Nanobody Recognition of a Helix-Turn-Helix Transcriptional Regulator

A glutamate on a helix, with methionine and leucine side chains close by, gives this site its character: a negative charge at the edge of a greasy surface. The target is a helix-turn-helix transcriptional regulator from Pseudonocardiaceae, and the binder is a nanobody. The structures and effects described here are computed, not measured; they are likely, but nobody has verified them. Numbering runs sequentially along each chain.

Target sequence: MDPQGVMEDDRVRALLRALVRRVHELGPSGGVPLLDTEELGVRCLLLPMNPEPVDVLSPREREIARMVGLGHTNKMIAAVLEISLYTVSTHLRRIFAKLDVSTRAAMVAVLSDNHGLPKSG
Starting nanobody: EVQLQESGGGLVQAGGSLRLSCAASGSLKGALYTGWYRQAPGKQREVVAVILKDGGTFYVDSVKGRFTISRDNAKNTVYLQMNSLKPEDTAVYYCNVVLRGYFYKWEWGKGTLVTVSS

Computed backbone of the complex, before any changes:
């Protein structure tokens, strides 16, 4: 059975729209995925088409990105997180790959006005 | 939930000194780190100094040798001693605390204005 053929059914489409609407009404954390469950005998995975750039980052990666955006040096980040400078660099490489950027400035630009950076109080 | 209140800001002449205080509504001993940040008009908020759980300190290059961060855990208060102030130090100064969690929780004070006149 072609998965695309299943989506052409009007009743399947209606149920999917209702599901997506209900998941949004429940107000998930904004993390990725919006829904991930196996309790129905299949894996049901709901992913937003346009997630925020910060949503693809792990908690550690988000904290590093936030510190960079606030001007912390890698040395400060390493000390605060109690990890090596090498480990900070490894996390930055992973962040760059996830965001499809190659510099600290580009990372900050992609994440500015998005989650993960502090706002003035 | 920790609430933070800065004090000690004001107008000072270049070369002068100020001591900022940040009183916390709860214990700072459990914090991952605390710090002072500043935001000049039209600019992004930037780190000035951090103090680690173990007491280690770090400073941005522009303030090294002039500013000193310290913490009094008994008073749940963080301080920033600012000496040899320059007009470029003019900003709203914020303290923060960062708490452990799955996603780290950042708590900010309301800020205190420091104006350094030439």
């Amino acid at each position: 059975m072609d998965p695309q053929g299943v989506m052409e059914d009007d009743r399947v489409r209606a149920l999917l729209r209702a599901l997506v609407r209900r998941v949004h009404e429940l107000g998930p954390s904004g993390g990725v995925p919006l829904l991930d469950t196996e309790e129905l005998g299949v894996r049901c995975l709901l992913l937003p088409m346009n997630p925020e750039p910060v949503d693809v980052l792990s908690p550690r990666e988000r904290e590093i990105a936030r510190m960079v955006g606030l001007g912390h040096t890698n040395k400060m980040i390493a000390a605060v997180l109690e990890i090596s400078l090498y480990t900070v660099s490894t996390h930055l490489r992973r962040i760059f790959a996830k965001l499809d950027v190659s510099t600290r400035a580009a990372m900050v630009a992609v994440l500015s006005d998005n989650h993960g950076l502090p706002k003035s109080g | 939930e920790v609430q933070l209140q800065e004090s000690g800001g004001g107008l000072v002449q270049a070369g002068g000194s100020l001591r900022l205080s940040c009183a916390a509504s709860g214990s700072l001993k459990g914090a991952l780190y605390t710090g002072w940040y500043r935001q000049a008009p039209g600019k992004q908020r930037e780190v000035v100094a951090v103090i680690l759980k173990d007491g280690g300190t770090f400073y941005v290059d522009s303030v090294k040798g002039r500013f000193t961060i310290s913490r009094d855990n008994a008073k749940n208060t963080v301080y920033l001693q600012m000496n040899s102030l320059k007009p470029e130090d003019t900003a709203v100064y914020y303290c923060n605390v960062v708490l452990r969690g799955y996603f780290y929780k950042w708590e900010w004070g309301k800020g205190t204005l420091v104006t350094v006149s030439s």

The glutamate is Glu63. In the starting model, the binder's Tyr104 and Trp106, both in CDR3, lie against it, and Trp106 also covers the target's Arg66, Met67 and Leu70. CDR2 supplies Leu52, over target Ala79 and Val80, and Phe58, over Lys75, Met76 and Ala79. Framework residues Tyr37, Val47 and Trp108 gather around target Leu70. This starting binder is the first template; a mutant replaces it only when predicted to bind better.

1. The first mutant carries Y59F in CDR2. Tyr59 sits at the rim, making only slight contact with target Met76. My guess is that Y59F leaves binding about unchanged, so the template stays. Phe59 keeps the same marginal contact. The mutation removes one hydroxyl, which has no modelled partner on the target, and that probably explains the small effect.

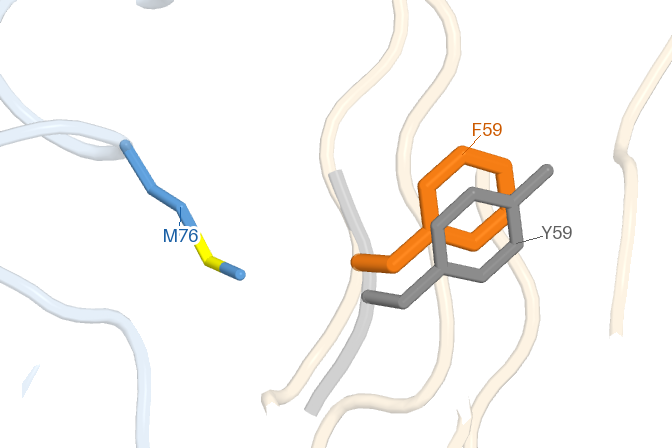
Y59F beside target Met76, with the old side chain in gray, the new one in orange and the target in blue. Here and below, any dashes link polar atoms that lie close in one sampled model; the text goes by what most predictions agree on, which may be fewer bonds.

2. The next mutant joins Y104Q/W106D in CDR3. Tyr104 packs against target Glu63 and Leu81; Trp106 hydrogen-bonds to Glu63 and covers Arg66, Met67 and Leu70. Shown here is this binder carrying Y104Q/W106D, which is predicted to fall far below the template in binding the target. The model no longer places the binder with confidence, so no new contacts can be read. Losing two aromatic rings while adding an acid near Glu63 plausibly hurts, but the shares of the two mutations cannot be separated. The template is kept.

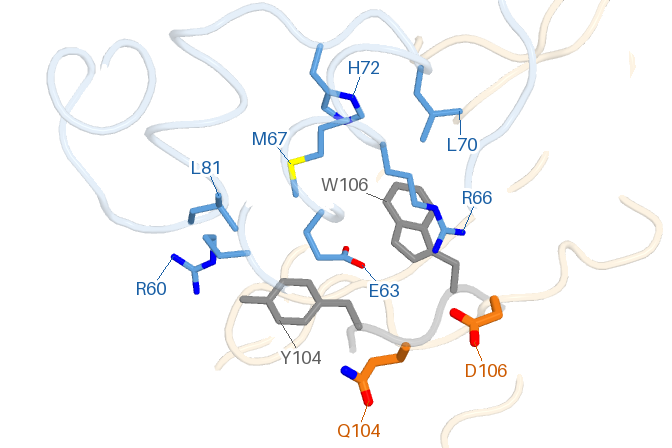
Y104Q and W106D in CDR3, drawn with target residues including Glu63, Arg66, Met67, Leu70 and Leu81.

3. L52V shortens a CDR2 side chain that rests on target Ala79 and Val80. In our computational screen, L52V was predicted to leave binding about unchanged, and the template remains. Val52 still covers both residues. A slightly smaller aliphatic group seems to serve the same greasy patch, while small shifts elsewhere, such as Val47 reaching target Met76, bring no clear gain.

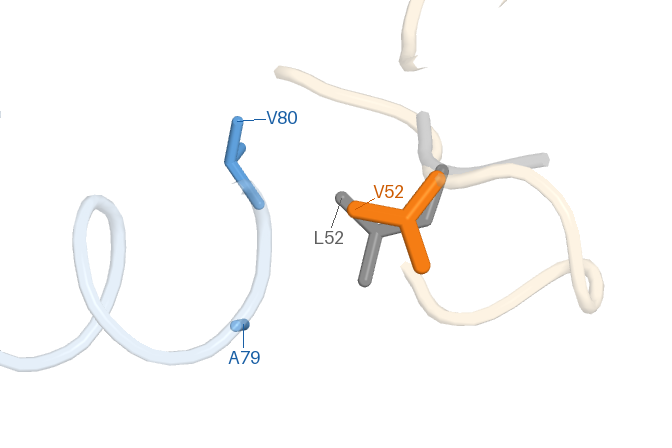
L52V in CDR2, over target Ala79 and Val80.

4. This mutant combines L32W/W106Q. Leu32, in CDR1, only grazes target Val80, whereas Trp106 holds its broad contact with Glu63, Arg66, Met67 and Leu70. My guess is that L32W/W106Q weakens binding severely; the template does not change. Again the model gives no trustworthy placement. Replacing a large aromatic with a smaller, polar glutamine is a likely contributor, though the part played by Trp32 remains unknown.

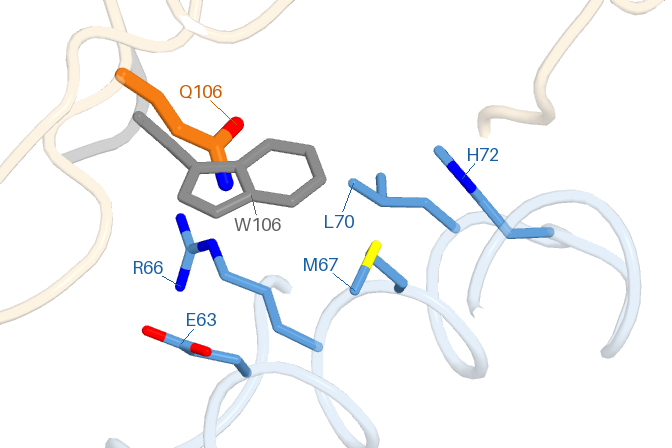
W106Q in CDR3, near target Glu63, Arg66, Met67 and Leu70.

5. F103G/Y104L changes neighboring CDR3 residues. Phe103 lies on target Pro59 and Arg62, and Tyr104 on Glu63 and Leu81. Shown here is this binder carrying F103G/Y104L, which is predicted to outperform the template in binding the target, and it becomes the new template. Gly103 now scarcely meets Glu63, while Leu104 packs there and hydrogen-bonds to it through its backbone. Trp106 gives up its own hydrogen bond to Glu63. The backbone bond may help offset the lost contacts, but the pair was tested together and neither mutation earns the credit alone.

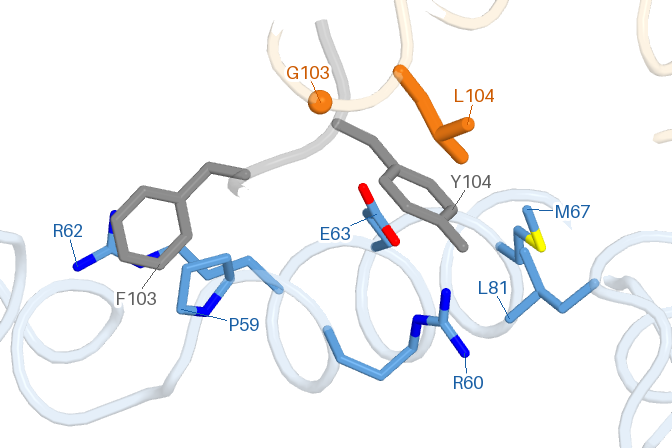
F103G and Y104L in CDR3, with target Pro59, Arg62, Glu63 and Leu81 among the residues drawn.

6. L52Y returns to the CDR2 position over target Ala79 and Val80, this time with a large aromatic side chain. In our computational screen, L52Y was predicted to weaken binding drastically, and the template stands. The binder has no reliable placement in the model. Since valine was tolerated here, the likely problem is tyrosine's bulk, or its polar hydroxyl, against a small greasy patch.

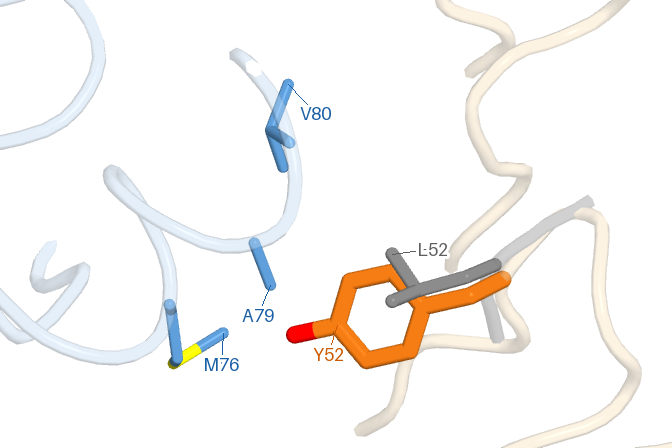
L52Y in CDR2, near target Met76, Ala79 and Val80.

7. Y33I/G103R pairs a CDR1 mutation with one in CDR3. Tyr33 packs on target Val80; Gly103 makes only slight contact with Glu63. My guess is that Y33I/G103R leaves binding roughly where it was, so the template is retained. Ile33 still covers Val80, and Arg103 brushes target Leu26, Gly27 and Glu63. Meanwhile, Leu52 loses its packing on Ala79 and Val80. An arginine near an acid could be favorable and may balance that loss, but the joint test cannot show it.

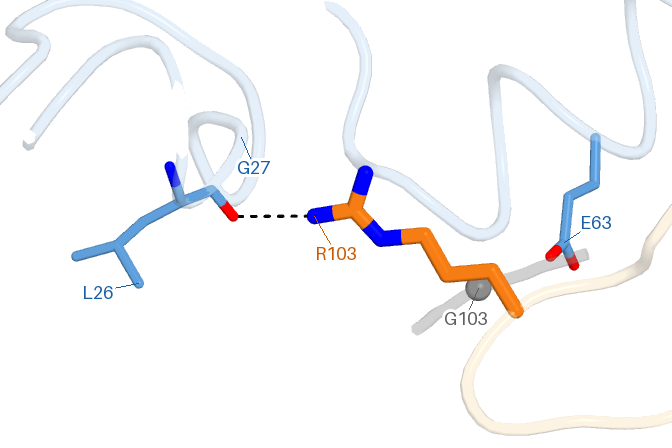
G103R in CDR3, near target Leu26, Gly27 and Glu63.

8. V50I adds a single methylene group in CDR2, where Val50 lightly touches target His72. Shown here is this binder carrying V50I, which is predicted to outperform the template in binding the target; V50I is carried forward. Ile50 now packs on target Met76. The extra hydrophobic surface set against a greasy methionine is the probable source of the gain.

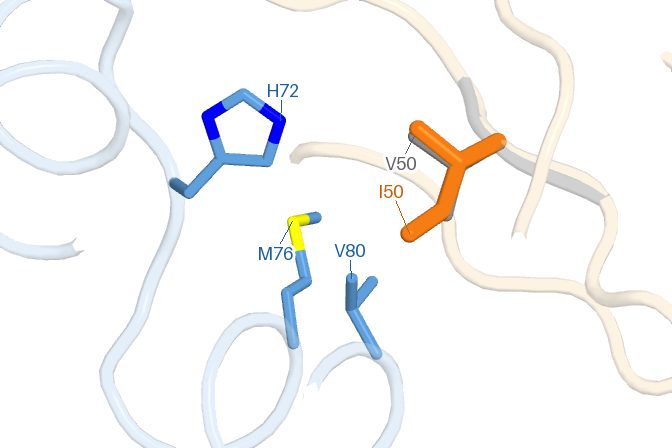
V50I in CDR2, with the old binder laid onto the new pose and target His72, Met76 and Val80 drawn.

9. L52G strips the side chain from the CDR2 residue that covers target Ala79 and Val80. In our computational screen, L52G was predicted to weaken binding drastically, and the template is unchanged. Gly52 has no steady contact with the target. Arg100 of the binder gains a salt bridge with target Glu82, but this evidently does not make up the deficit. The lost hydrophobic contact is the likely cause.

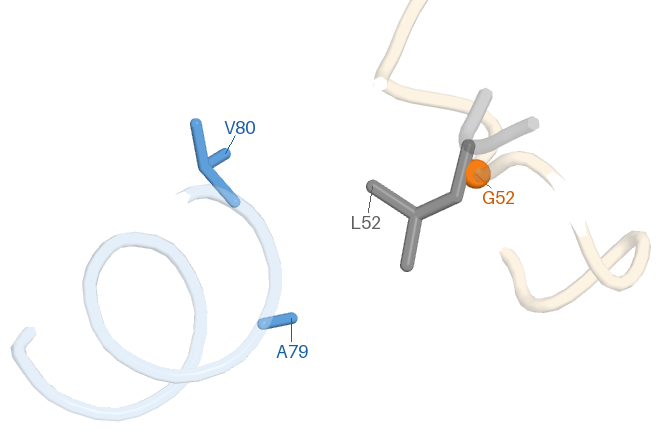
L52G in CDR2, facing target Ala79 and Val80.

10. R100S/L104I alters CDR3 twice. Arg100 sits near target Arg60, a like charge, while Leu104 packs on Glu63 and Leu81 and makes a backbone hydrogen bond to Glu63. My guess is that R100S/L104I weakens binding, and the template holds. Ser100 has no steady contact, and Ile104 keeps only its packing on Glu63. The missing backbone bond and Leu81 contact fit the decline, though the test does not divide the blame between the mutations.

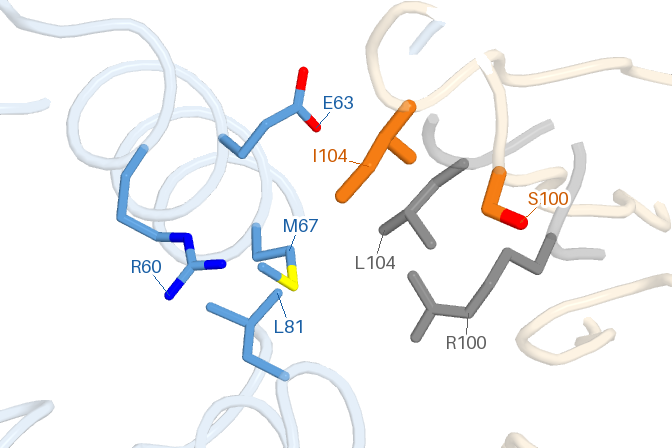
R100S and L104I in CDR3, near target Arg60, Glu63, Met67 and Leu81.

11. Y33S replaces a large CDR1 aromatic with a small polar residue. Tyr33 packs on target Val80 and hydrogen-bonds to His72. Shown here is this binder carrying Y33S, which is predicted to outperform the template in binding the target, and it becomes the new template. Ser33 loses the His72 bond but still touches Val80. Elsewhere, the binder's Lys53 and Arg100 both form salt bridges with target Glu82. These attractions between opposite charges may account for the improvement.

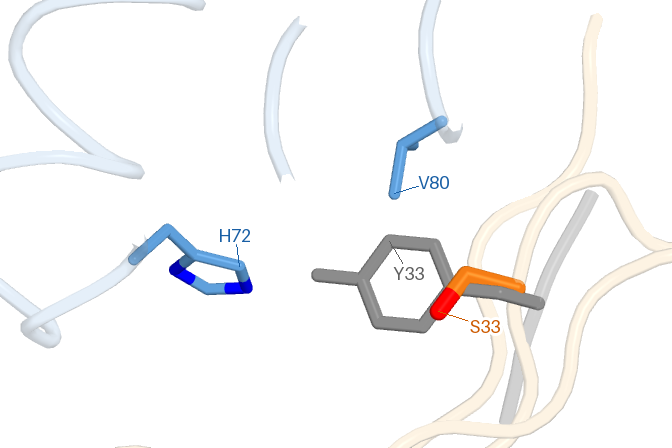
Y33S in CDR1, near target His72 and Val80.

12. L104W puts a large aromatic at the CDR3 position that packs on target Glu63 and Leu81 and bonds to Glu63 through its backbone. In our computational screen, L104W was predicted to weaken binding, so the template stays. Trp104 still packs on both residues and adds Arg60, but the backbone hydrogen bond is gone. More surface does not appear to repay that loss.

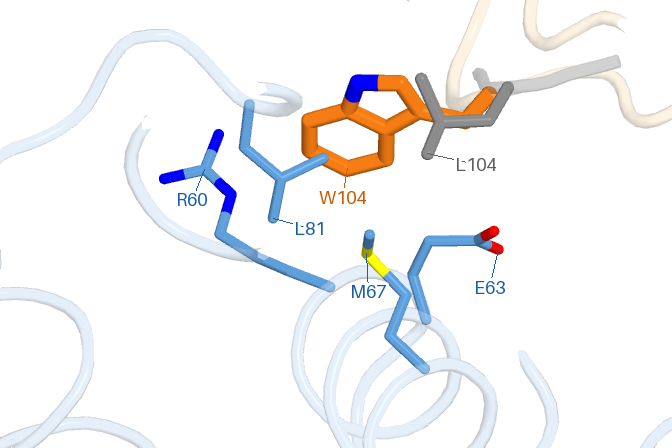
L104W in CDR3, near target Arg60, Glu63, Met67 and Leu81.

13. Y59F/L104I combines the rim position beside target Met76 with the CDR3 leucine over Glu63 and Leu81. My guess is that Y59F/L104I leaves binding about unchanged, and the template is kept. Phe59 still grazes Met76. Ile104 packs on Glu63 and Leu81 but lacks the backbone hydrogen bond, while the binder's Leu32 now packs on target Glu82. The similar size and greasiness of isoleucine probably preserve much of the contact.

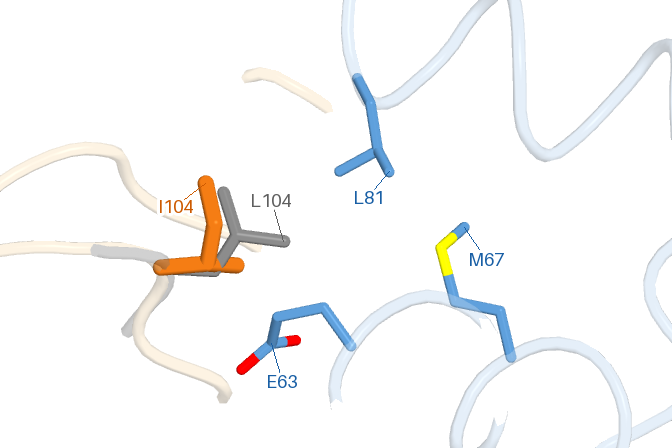
L104I in CDR3, near target Glu63, Met67 and Leu81.

14. K53R exchanges one basic CDR2 side chain for another, at the position where Lys53 forms a salt bridge with target Glu82. Shown here is this binder carrying K53R, which is predicted to match the template in binding the target; the template is not replaced. Arg53 makes the same salt bridge. The conserved positive charge is the likely reason.

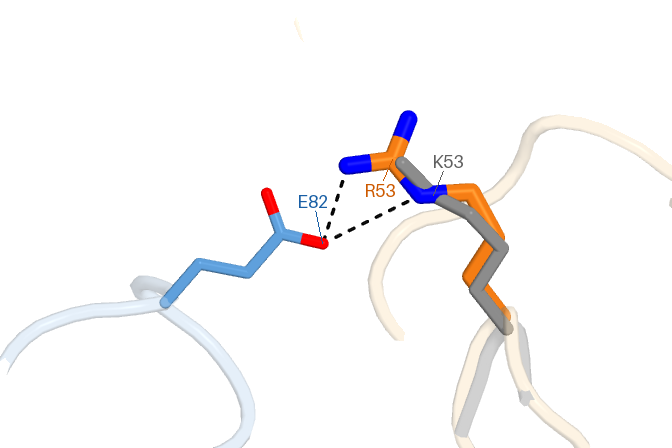
K53R in CDR2, facing target Glu82.

15. K29S removes a positive charge from CDR1, where Lys29 has no steady contact with the target. In our computational screen, K29S was predicted to leave binding about unchanged, and the template persists. Ser29 makes no steady contact either, so the mutation probably falls outside the working interface.

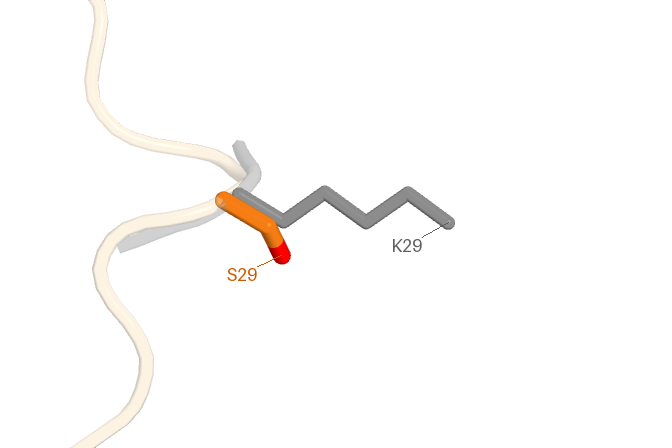
K29S in CDR1, with no target residue close enough to be drawn.

16. G103D introduces an acid in CDR3, where Gly103 only skims target Glu63. My guess is that G103D leaves binding about unchanged; the template carries on. Asp103 has no steady contact, and neighboring Leu104 loses its packing on target Leu81. An acid gains nothing obvious beside Glu63, yet the contacts do not explain why the lost packing costs so little.

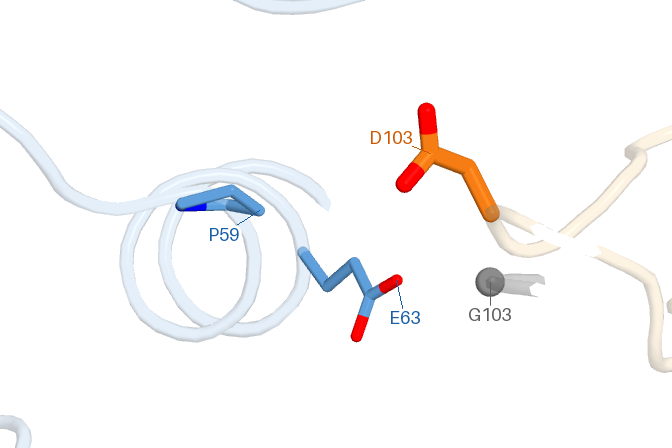
G103D in CDR3, near target Pro59 and Glu63.

17. W106L tests a smaller hydrophobic residue in CDR3, where Trp106 packs on target Arg66, Met67 and Leu70. Shown here is this binder carrying W106L, which is predicted to underperform the template in binding the target, so the template remains. Leu106 keeps only the Arg66 contact. Leucine is greasy but smaller than tryptophan, and the lost coverage of Met67 and Leu70 is the probable cost.

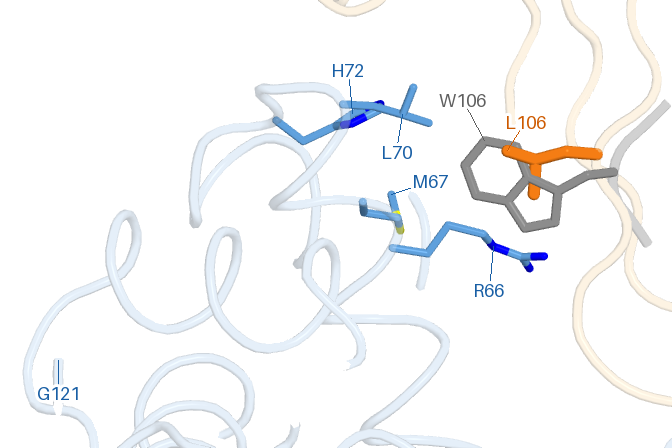
W106L in CDR3, with target Arg66, Met67 and Leu70 among the residues drawn.

18. Y59H places a smaller, more polar ring at the CDR2 rim, where Tyr59 lightly meets target Met76. In our computational screen, Y59H was predicted to leave binding about unchanged, and the template is retained. His59 has no steady contact, while the binder's Val47 now packs on Met76. So little contact existed at position 59 that its loss probably matters little.

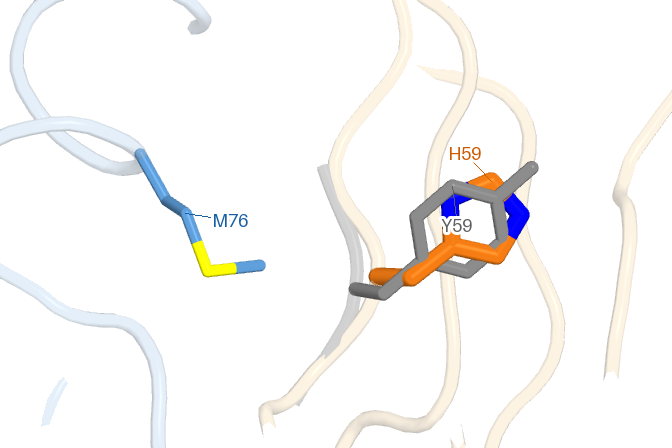
Y59H in CDR2, near target Met76.

19. W106E sets an acid in place of the CDR3 tryptophan that covers target Arg66, Met67 and Leu70. My guess is that W106E weakens binding, leaving the template as it was. Glu106 forms a salt bridge with Arg66 but no longer packs on Met67 or Leu70. One favorable charge pair seems unable to replace the broad hydrophobic contact.

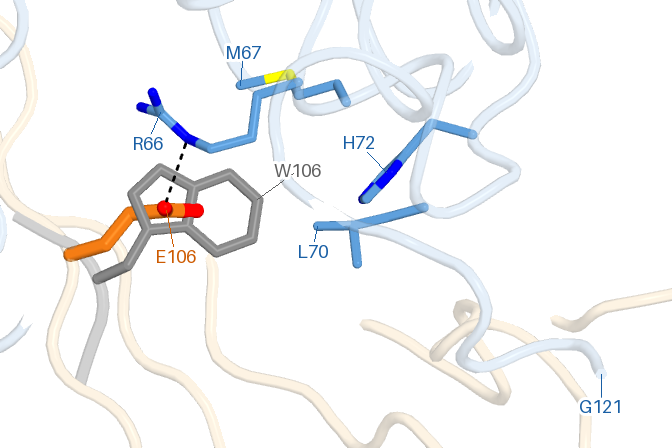
W106E in CDR3, with target Arg66, Met67 and Leu70 among the residues drawn.

The best design overall is the template from trial 11, which carries Y33S/V50I/F103G/Y104L relative to the start. It is predicted to bind far better than the starting nanobody, and its modelled interface is confident.

Final nanobody: EVQLQESGGGLVQAGGSLRLSCAASGSLKGALSTGWYRQAPGKQREVVAIILKDGGTFYVDSVKGRFTISRDNAKNTVYLQMNSLKPEDTAVYYCNVVLRGYGLKWEWGKGTLVTVSS

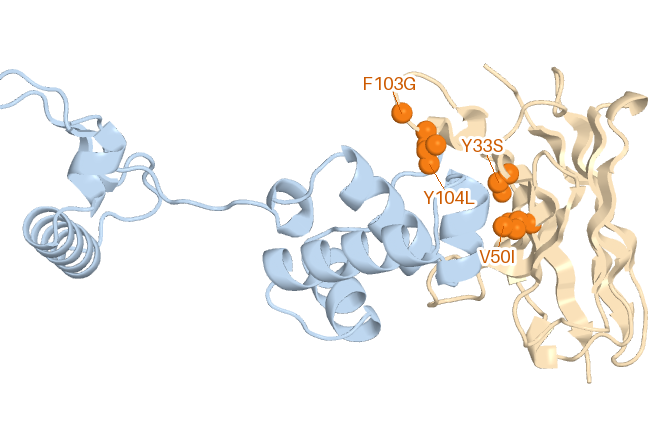
The whole final complex, with the target in pale blue, the binder in pale orange and the side chains that differ from the start as orange spheres.

What this target wants, as far as the predictions show, is a greasy core with well-placed charge at its edge. Position 106 favors tryptophan over target Arg66, Met67 and Leu70: leucine and glutamate are each predicted to be worse, and the aspartate and glutamine mutants, though tested with partners, fare worse still. Position 52 favors a mid-sized aliphatic over Ala79 and Val80; valine serves, while glycine and tyrosine do not. Isoleucine at 50 adds useful contact with Met76.

At 104, leucine suits the patch beside Glu63 and Leu81. Isoleucine may do, with mixed results in combined mutants, but tryptophan is disfavored. Serine at 33 is favored over tyrosine, and a basic residue at 53, lysine or arginine, can pair with Glu82. Positions 29, 59 and 103 look permissive in the changes tried on later templates, so they offer little leverage. The framework contacts around Leu70 and His72 persist but were never mutated, so their importance is only inferred. The predictions favor avoiding lost bulk at 106, and either an absent or an oversized side chain at 52.